# Mutating an antibody against a zinc-ribbon protein

The target, a zinc-ribbon domain-containing protein from Eubacteriales: MFYLFCSYCGEKLPDTALFCHKCGAKIGSAPTVANKVKLILDRASQVYLVNPPIKAVVNGTIYVSIENGHTETVELDPGPCVVELSGSFRKAKLEFDLQKDTVVEIGFNRITGKLTASIK

The starting antibody Fv, numbered sequentially along each chain: VH: QVQLLESGGGLVQPGGSLRLSCAASGFTFSDYKMSWVRQAPGKGLEWVSGIRGSGSIIYYADSVKGRFTISRDNSKNTLYLQMNSLRAEDTAVYYCARGGKGSEPPSFLEYWGQGTLVTVSS VL: QSVLTQPPSASGTPGQRVTISCSGSSSNIGRSPVSWYQQLPGTAPKLLIYKNDNRASGVPDRFSGSKSGTSASLAISGLQSEDEADYYCSATGRNAGIYVFGGGTKLTVL

Folding the sequences together gives this model.
Amino acid sequence: MFYLFCSYCGEKLPDTALFCHKCGAKIGSAPTVANKVKLILDRASQVYLVNPPIKAVVNGTIYVSIENGHTETVELDPGPCVVELSGSFRKAKLEFDLQKDTVVEIGFNRITGKLTASIK
Amino acid sequence: QVQLLESGGGLVQPGGSLRLSCAASGFTFSDYKMSWVRQAPGKGLEWVSGIRGSGSIIYYADSVKGRFTISRDNSKNTLYLQMNSLRAEDTAVYYCARGGKGSEPPSFLEYWGQGTLVTVSS
Amino acid sequence: QSVLTQPPSASGTPGQRVTISCSGSSSNIGRSPVSWYQQLPGTAPKLLIYKNDNRASGVPDRFSGSKSGTSASLAISGLQSEDEADYYCSATGRNAGIYVFGGGTKLTVL
Repeated sequence: MFYLFCSYCGEKLPDTALFCHKCGAKIGSAPTVANKVKLILDRASQVYLVNPPIKAVVNGTIYVSIENGHTETVELDPGPCVVELSGSFRKAKLEFDLQKDTVVEIGFNRITGKLTASIK
Repeated sequence: QVQLLESGGGLVQPGGSLRLSCAASGFTFSDYKMSWVRQAPGKGLEWVSGIRGSGSIIYYADSVKGRFTISRDNSKNTLYLQMNSLRAEDTAVYYCARGGKGSEPPSFLEYWGQGTLVTVSS
Repeated sequence: QSVLTQPPSASGTPGQRVTISCSGSSSNIGRSPVSWYQQLPGTAPKLLIYKNDNRASGVPDRFSGSKSGTSASLAISGLQSEDEADYYCSATGRNAGIYVFGGGTKLTVL
């Protein structure tokens, strides 16, 4: 017997299946970005004399430059997510499990000057 | 009419550097994601790097990460690839290709240039 | 080295129907649309099929694409001598904005 795998959940199915019996997805449908999630990197607007971009490297492969007060959005598969941030001789690292559209608030602490990142 | 014209290819020794350019016309350059795709002689296509319209988000293949830098100058309608620490396996024809518009996820490369040959040889 | 697997060659005689397969995984073909590119000898690749089954402008209707699960197929009906070329499938990888290609299939028209 020939078989196929569900494009959404990976379940092994008969090659005659029209719908996945595990997740209900229609067999042969092509998710464009419906299964991707958004990582939203939101940099607070802060007034400084020199305000260069904050650099982010997402999962070691996506390079993001974030201007003061700007938001940058990256679309990824759900799963482990590592955001490595640098700017103005500061670094920060955020590790989390990205399973839904997630906002990360980024900026500098006004007292310590520390580069900060937190999930909203 | 969309046109993409690559330049800057040539012969370079291993460990050397080369900068490729792609002049774009016939569309609003800053609206589109752009990619570099290479093809070693007698081999298949390999995606190398991509950049979003504003230039704020950049992607690299693992094979070139840390050695190649993609950039764009939207005022000159030009895409660039700075290639450093070149190796023999980087020998290929390099194509400039236009991807999708805006923040839409790219799904295909609609327009391609004619390519520029890079040869890395001692 | 290619993420997507294609047969290295295919052949047919004029008028025949030929199919070219493209096998991937849940992280590429399973999650993203497939495109196909034709590369005539000595030329740049040209978009042939996008979003699994849509023909690019100017592509004859004897070219068709399909996708099932983690695999895709390009079919060429009414094969003609000018169809002799290399054919590549493509999808996006796990991160939107990253493209993966098949190894290519050299189609010979006998």

Every structure and effect we discuss is a computer prediction, and none has been confirmed by experiment.

## 1. H:I57K, L:N52Q and L:A96S

H: and L: mark the antibody's heavy and light chains, and unprefixed residues are the target's. We compare each mutant with the template, the best design so far, beginning with the starting antibody.

H:I57, in CDR-H2, packs against V64. L:A96, in CDR-L3, rests on E75 and pairs backbones with it, while L:N52, in CDR-L2, has no steady partner.

The mutant is predicted to bind much more weakly, and no reliable pose emerges. A charged lysine against a hydrophobic valine is a plausible cause, though we cannot separate the three mutations.

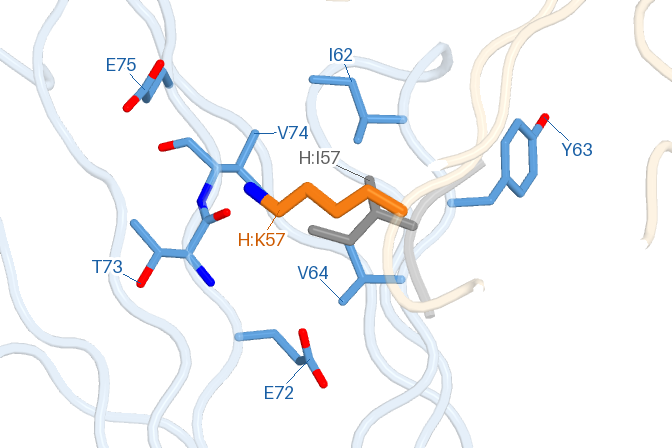
H:I57K on the template's pose near V64 and V74, with the old side chain gray, the new one orange and target residues blue. Here and below, any dashes link polar atoms that lie close in one sampled model; some don't hold up in repeat predictions, and the text doesn't count them.

## 2. L:R94N and L:N95F

Both sit in CDR-L3. L:R94 makes a backbone hydrogen bond with D77, and L:N95 hydrogen-bonds to T61 and packs on I62 and L76.

Predicted affinity is lower. L:N94 keeps the backbone bond. L:F95 lies against N59, T61, I62 and L76 without the hydrogen bond, and H:K65 comes off Y63. Perhaps the ring fails to repay the loss of a polar group, or of the positive charge near D77.

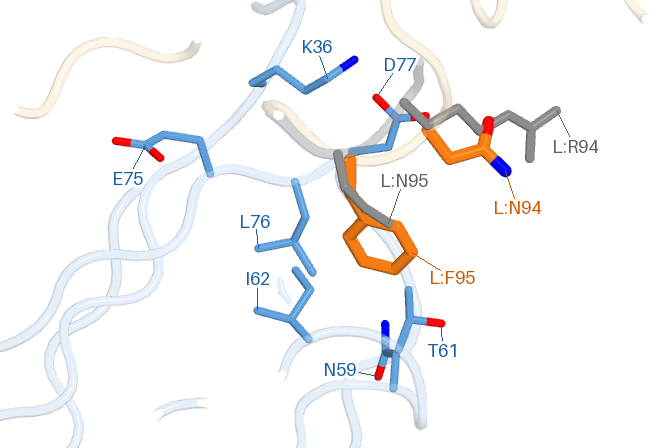
L:R94N and L:N95F beside T61, I62, L76 and D77.

## 3. H:S56L and L:S32M

H:S56, in CDR-H2, pairs its backbone with S65 and hydrogen-bonds to E72. L:S32, in CDR-L1, holds no lasting contact.

Here predicted affinity falls steeply, and the complex cannot be placed with confidence. Leucine has no hydroxyl to offer E72, which may matter, but the methionine could also contribute.

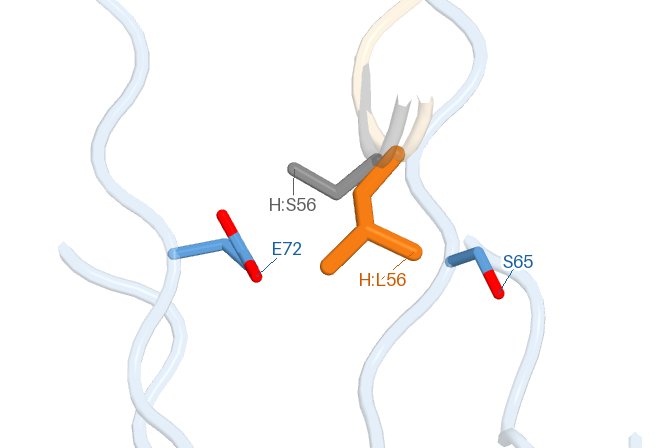
H:S56L on the template's pose, with S65 and E72.

## 4. H:Y59W and L:R94V

H:Y59, in CDR-H2, leans on I62, and L:R94 has its backbone bond with D77.

This pair is predicted to bind more weakly. Tryptophan still reaches I62, but valine merely rests against D77, the pose shifts, and H:K65 leaves Y63. The larger ring may fit poorly, or the acidic D77 may favor arginine as a neighbor.

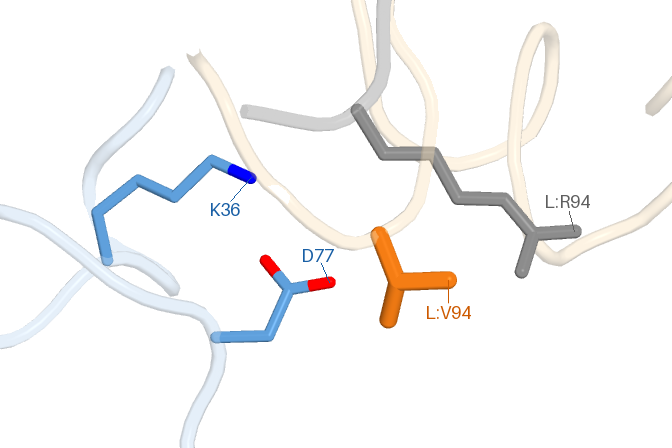
L:R94V next to K36 and D77.

## 5. L:G30I, L:R31K and L:N52L

In CDR-L1, L:G30 grazes P31, while L:R31 packs against D77 and forms a salt bridge with it. L:N52 has no regular contact.

The prediction is for weaker binding. The pose moves, lysine only brushes P31, and neither new hydrophobic side chain finds a partner. Keeping a positive charge does not keep the salt bridge, possibly because lysine lacks arginine's reach.

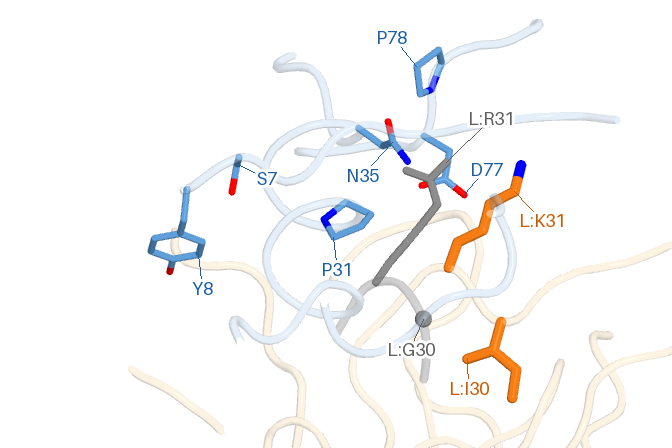
L:R31K and L:G30I near P31 and D77.

## 6. H:I57R, L:P33L and L:R94H

We return to H:I57 on V64 and to L:R94, bonded to D77. L:P33, in CDR-L1, touches nothing consistently.

Predicted affinity is far lower, with no dependable pose. Arginine, like lysine, brings charge to a hydrophobic contact, so we suspect it, without clearing the light-chain mutations.

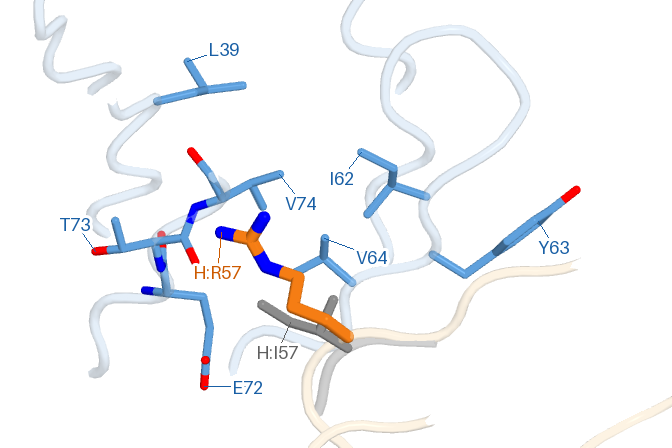
H:I57R on the template's pose among I62, V64 and V74.

## 7. H:I57P, L:S27Y and L:N52V

H:I57 covers V64, L:S27 in CDR-L1 just reaches D77, and L:N52 lacks a steady partner.

The mutant is expected to bind far more weakly, and its position is uncertain. Proline constrains the backbone, and this one falls between H:S56 and H:I58, which both pair backbones with the target. It may distort that pairing.

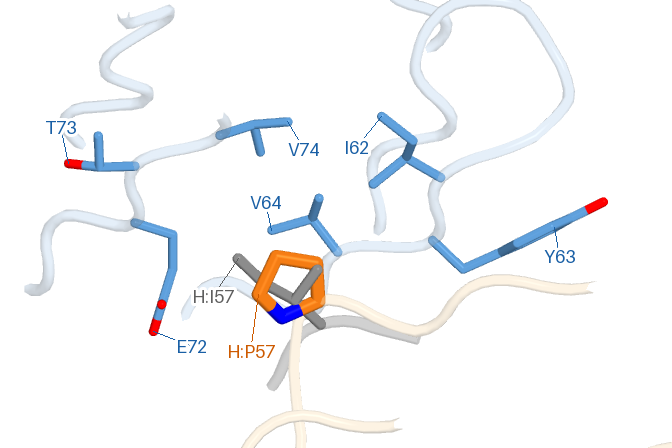
H:I57P on the template's pose, facing Y63, V64 and V74.

## 8. H:Y59F and L:G30L

H:Y59 packs on I62, and L:G30 makes only glancing contact with P31.

This mutant is predicted to bind more tightly and becomes the template. Phenylalanine stays on I62, and leucine settles against S7, Y8 and C9. Elsewhere H:I57 gains V74, and salt bridges join H:R52 to E75 and L:R94 to D77. The ring may suit I62 better without its hydroxyl, or the leucine's extra packing may be responsible.

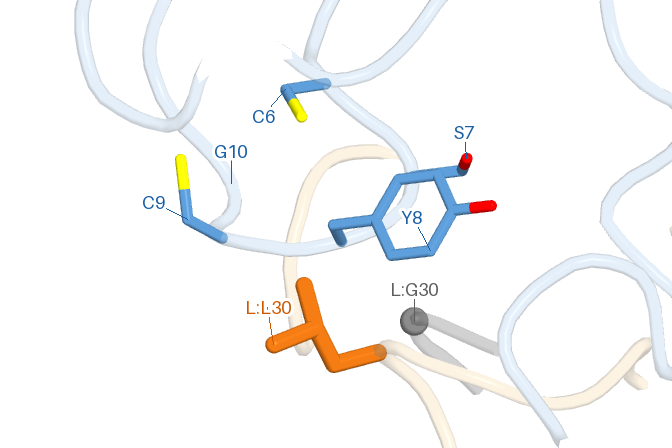
L:G30L alongside S7, Y8 and C9.

## 9. H:I58F and L:K51R

H:I58, in CDR-H2, pairs its backbone with Y63. L:K51, in CDR-L2, has no stable contact.

Predicted affinity rises, and we carry both mutations forward. H:F58 keeps the backbone bond and now packs against Y63 too. That aromatic contact seems the likelier benefit, since L:R51 sits near the similarly charged K22.

The pose also shifts. H:P105 meets F5, L:S32 pairs backbones with S7, and L:P33 meets C9, while hydrogen bonds to T73, K36 and D77 are lost.

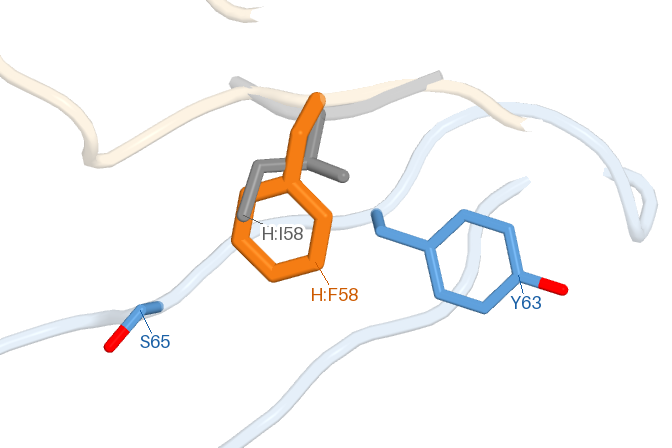
H:I58F with Y63 and S65, the old binder laid onto the new pose.

## 10. H:S103Q and H:P105I

In CDR-H3, H:S103 skims F5 and H:P105 packs against it.

The pair lowers predicted affinity. Glutamine finds no steady partner, and isoleucine only grazes S7 and T32. As the pose shifts, L:S32 loses S7 and L:K67 loses Y8. The antibody seems to give up these contacts with little in return.

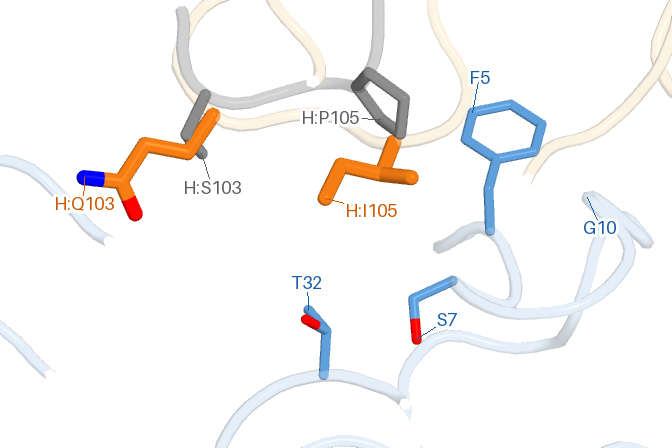
H:P105I and H:S103Q near F5, S7 and T32.

## 11. H:I57E and H:F59L

H:I57 now packs on both V64 and V74, and H:F59 on I62.

Binding is predicted to be much weaker, and no convincing pose appears. Negative charge looks no more welcome beside these valines than positive charge, and the nearby E72 might repel it. Losing the ring at H:59 may add to the cost.

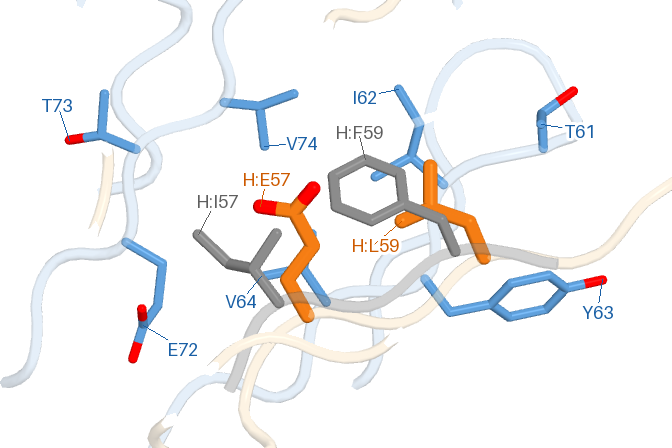
H:I57E and H:F59L with I62, V64, E72 and V74.

## 12. H:S56Y and H:F59Y

H:S56 bonds to S65 and E72, while H:F59 lies on I62.

Predicted affinity drops. H:Y56 keeps the backbone pairing and packs on E67 and E72, but the hydrogen bond to E72 is gone. H:Y59 still touches I62, and L:S32 releases S7. Serine may place its hydroxyl better, though restoring tyrosine at H:59 could also explain the drop.

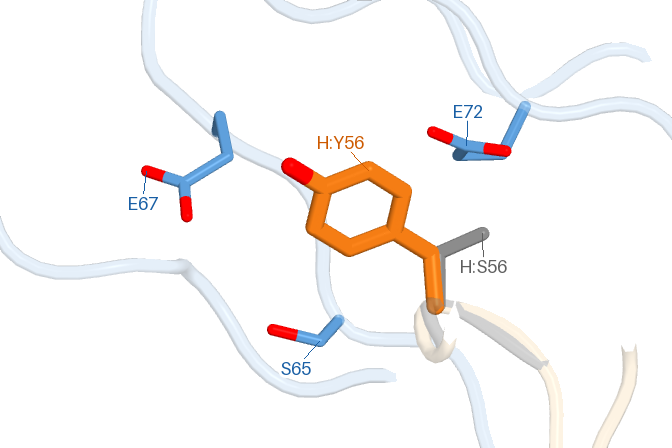
H:S56Y beside S65, E67 and E72.

## 13. H:F58L, L:R31S and L:R51E

H:F58 bonds to and packs on Y63, L:R31 forms its salt bridge with D77, and L:R51 lies close to K22.

The mutant is predicted to bind far more weakly. Leucine keeps both interactions with Y63, serine scarcely reaches K36 and D77, and glutamate forms no steady pair with K22. The pose shifts, recovering bonds to T73 and K36 but losing F5, S7 and C9. Removing the ring and the salt bridge together may be costly.

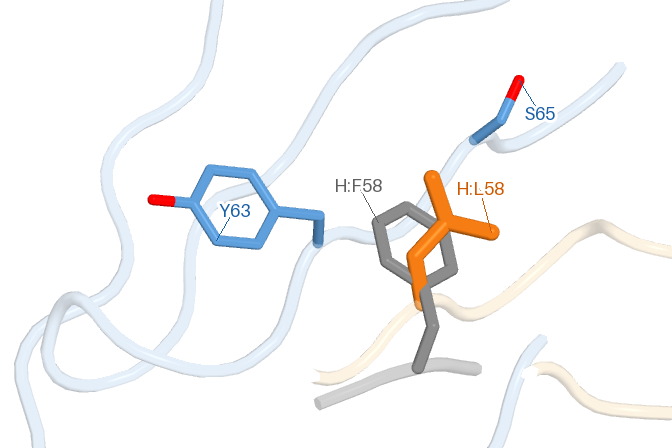
H:F58L against Y63 and S65.

## 14. H:F59L and L:L30I

H:F59 rests on I62, and L:L30 by now only brushes Y8.

Weaker binding is the prediction. Leucine still packs on I62, while isoleucine has no lasting contact. H:R52 regains T73, but H:I57 loses V74 and L:S32 loses S7. Leucine may fill the site less well than phenylalanine. Since a pose survives here, H:I57E probably drove the collapse in mutant 11.

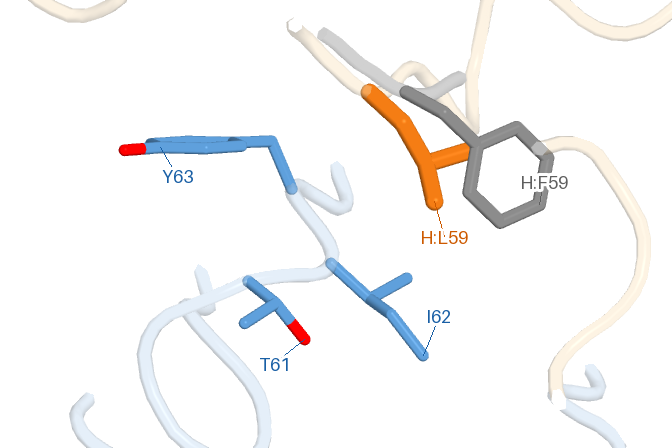
H:F59L by T61, I62 and Y63.

## 15. H:I57V and L:P33T

H:I57 spans V64 and V74, and L:P33 sits against C9.

Predicted affinity is lower than the template's. Valine keeps both partners, while threonine moves to A30, P31 and T32. The shifted pose restores bonds to T73, K36 and D77 but gives up contacts with F5, S7 and Y8. A smaller hydrophobe seems better tolerated at H:57 than charge or proline, and either mutation could account for the loss.

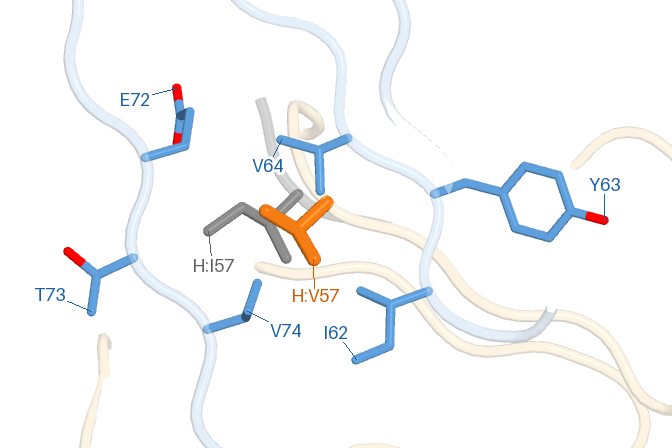
H:I57V facing V64 and V74.

## 16. H:P105M and L:R31L

H:P105 packs on F5, and L:R31 pairs its charge with D77.

Predicted affinity is about the same, so the template stays. Methionine lightly touches Y8, C9 and G10, leucine brushes S7, P31 and T32, and H:I57 loses V74. The contacts do not explain why this costs so little, but the salt bridge appears dispensable in this combination.

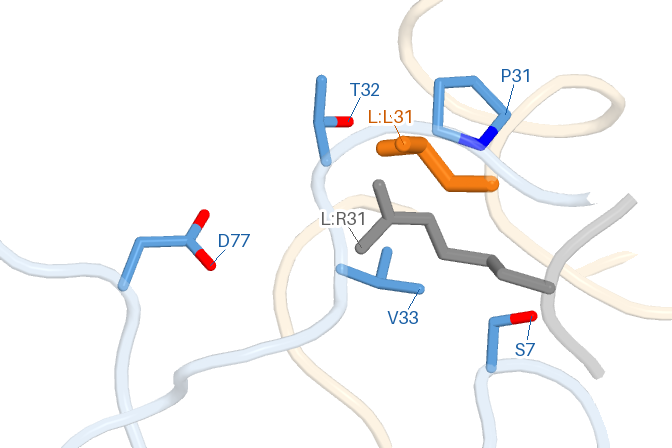
L:R31L near S7, P31, T32 and D77.

## 17. H:P105K, L:L30G and L:N95Y

H:P105 lies on F5, L:L30 grazes Y8, and L:N95 hydrogen-bonds to T61.

This mutant is predicted to bind more tightly, and it becomes the template. Tyrosine packs across T61, I62 and L76. The lysine and the restored glycine have no steady partners, and contacts with V74, S7 and C9 disappear.

The tyrosine's packing is the most visible gain, but it is not isolated. Phenylalanine covered similar ground in mutant 2 with lower predicted affinity, so the hydroxyl, the retained L:R94 or the other differences may matter.

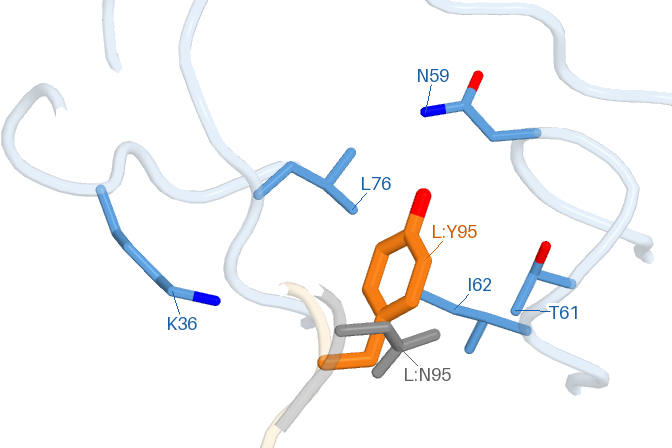
L:N95Y against T61, I62 and L76.

## What this target wants

Mutant 17 is the best design overall, with a confidently modelled interface and far higher predicted affinity than the start. It carries H:I58F, H:Y59F, H:P105K, L:K51R and L:N95Y.

Its sequence: VH: QVQLLESGGGLVQPGGSLRLSCAASGFTFSDYKMSWVRQAPGKGLEWVSGIRGSGSIFFYADSVKGRFTISRDNSKNTLYLQMNSLRAEDTAVYYCARGGKGSEKPSFLEYWGQGTLVTVSS VL: QSVLTQPPSASGTPGQRVTISCSGSSSNIGRSPVSWYQQLPGTAPKLLIYRNDNRASGVPDRFSGSKSGTSASLAISGLQSEDEADYYCSATGRYAGIYVFGGGTKLTVL

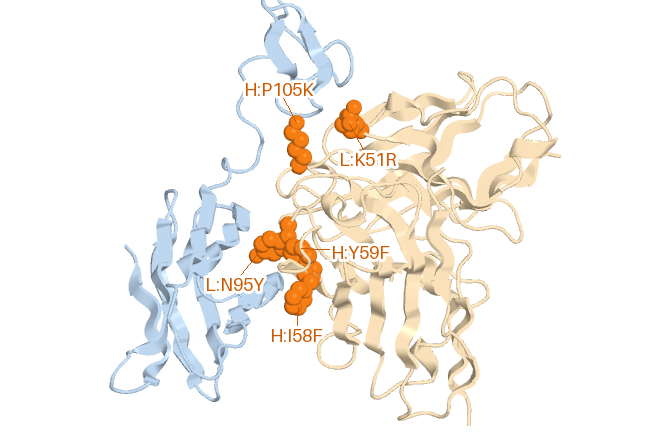
The final complex, target pale blue and antibody pale orange, with side chains that differ from the start as orange spheres.

The predictions favor a CDR-H2 that pairs its backbone with the target strand from T61 to S65. Along it, they favor a small hydrogen-bonding serine at H:56 for E72, isoleucine at H:57 for V64, and phenylalanines at H:58 and H:59 for Y63 and I62. The framework supports this, with H:Y60 on Y63 and H:K65 bonded to the backbone of G60.

On the light chain, they favor tyrosine at L:95 over T61, I62 and L76, beside L:R94, whose backbone bonds to K36. Arginine at L:31 packs on V33 and pairs with D77, though it lies near the positive K36 and may be replaceable. Contacts with the target's F5 to C9 segment come and go, and seem optional.

The predictions most clearly disfavor mutants with charge or proline at H:57. Bulk at H:56, leucine at H:58 or H:59, and replacing L:R94 also accompany lower predicted affinity. Because every mutant combines mutations, each of these preferences remains an inference.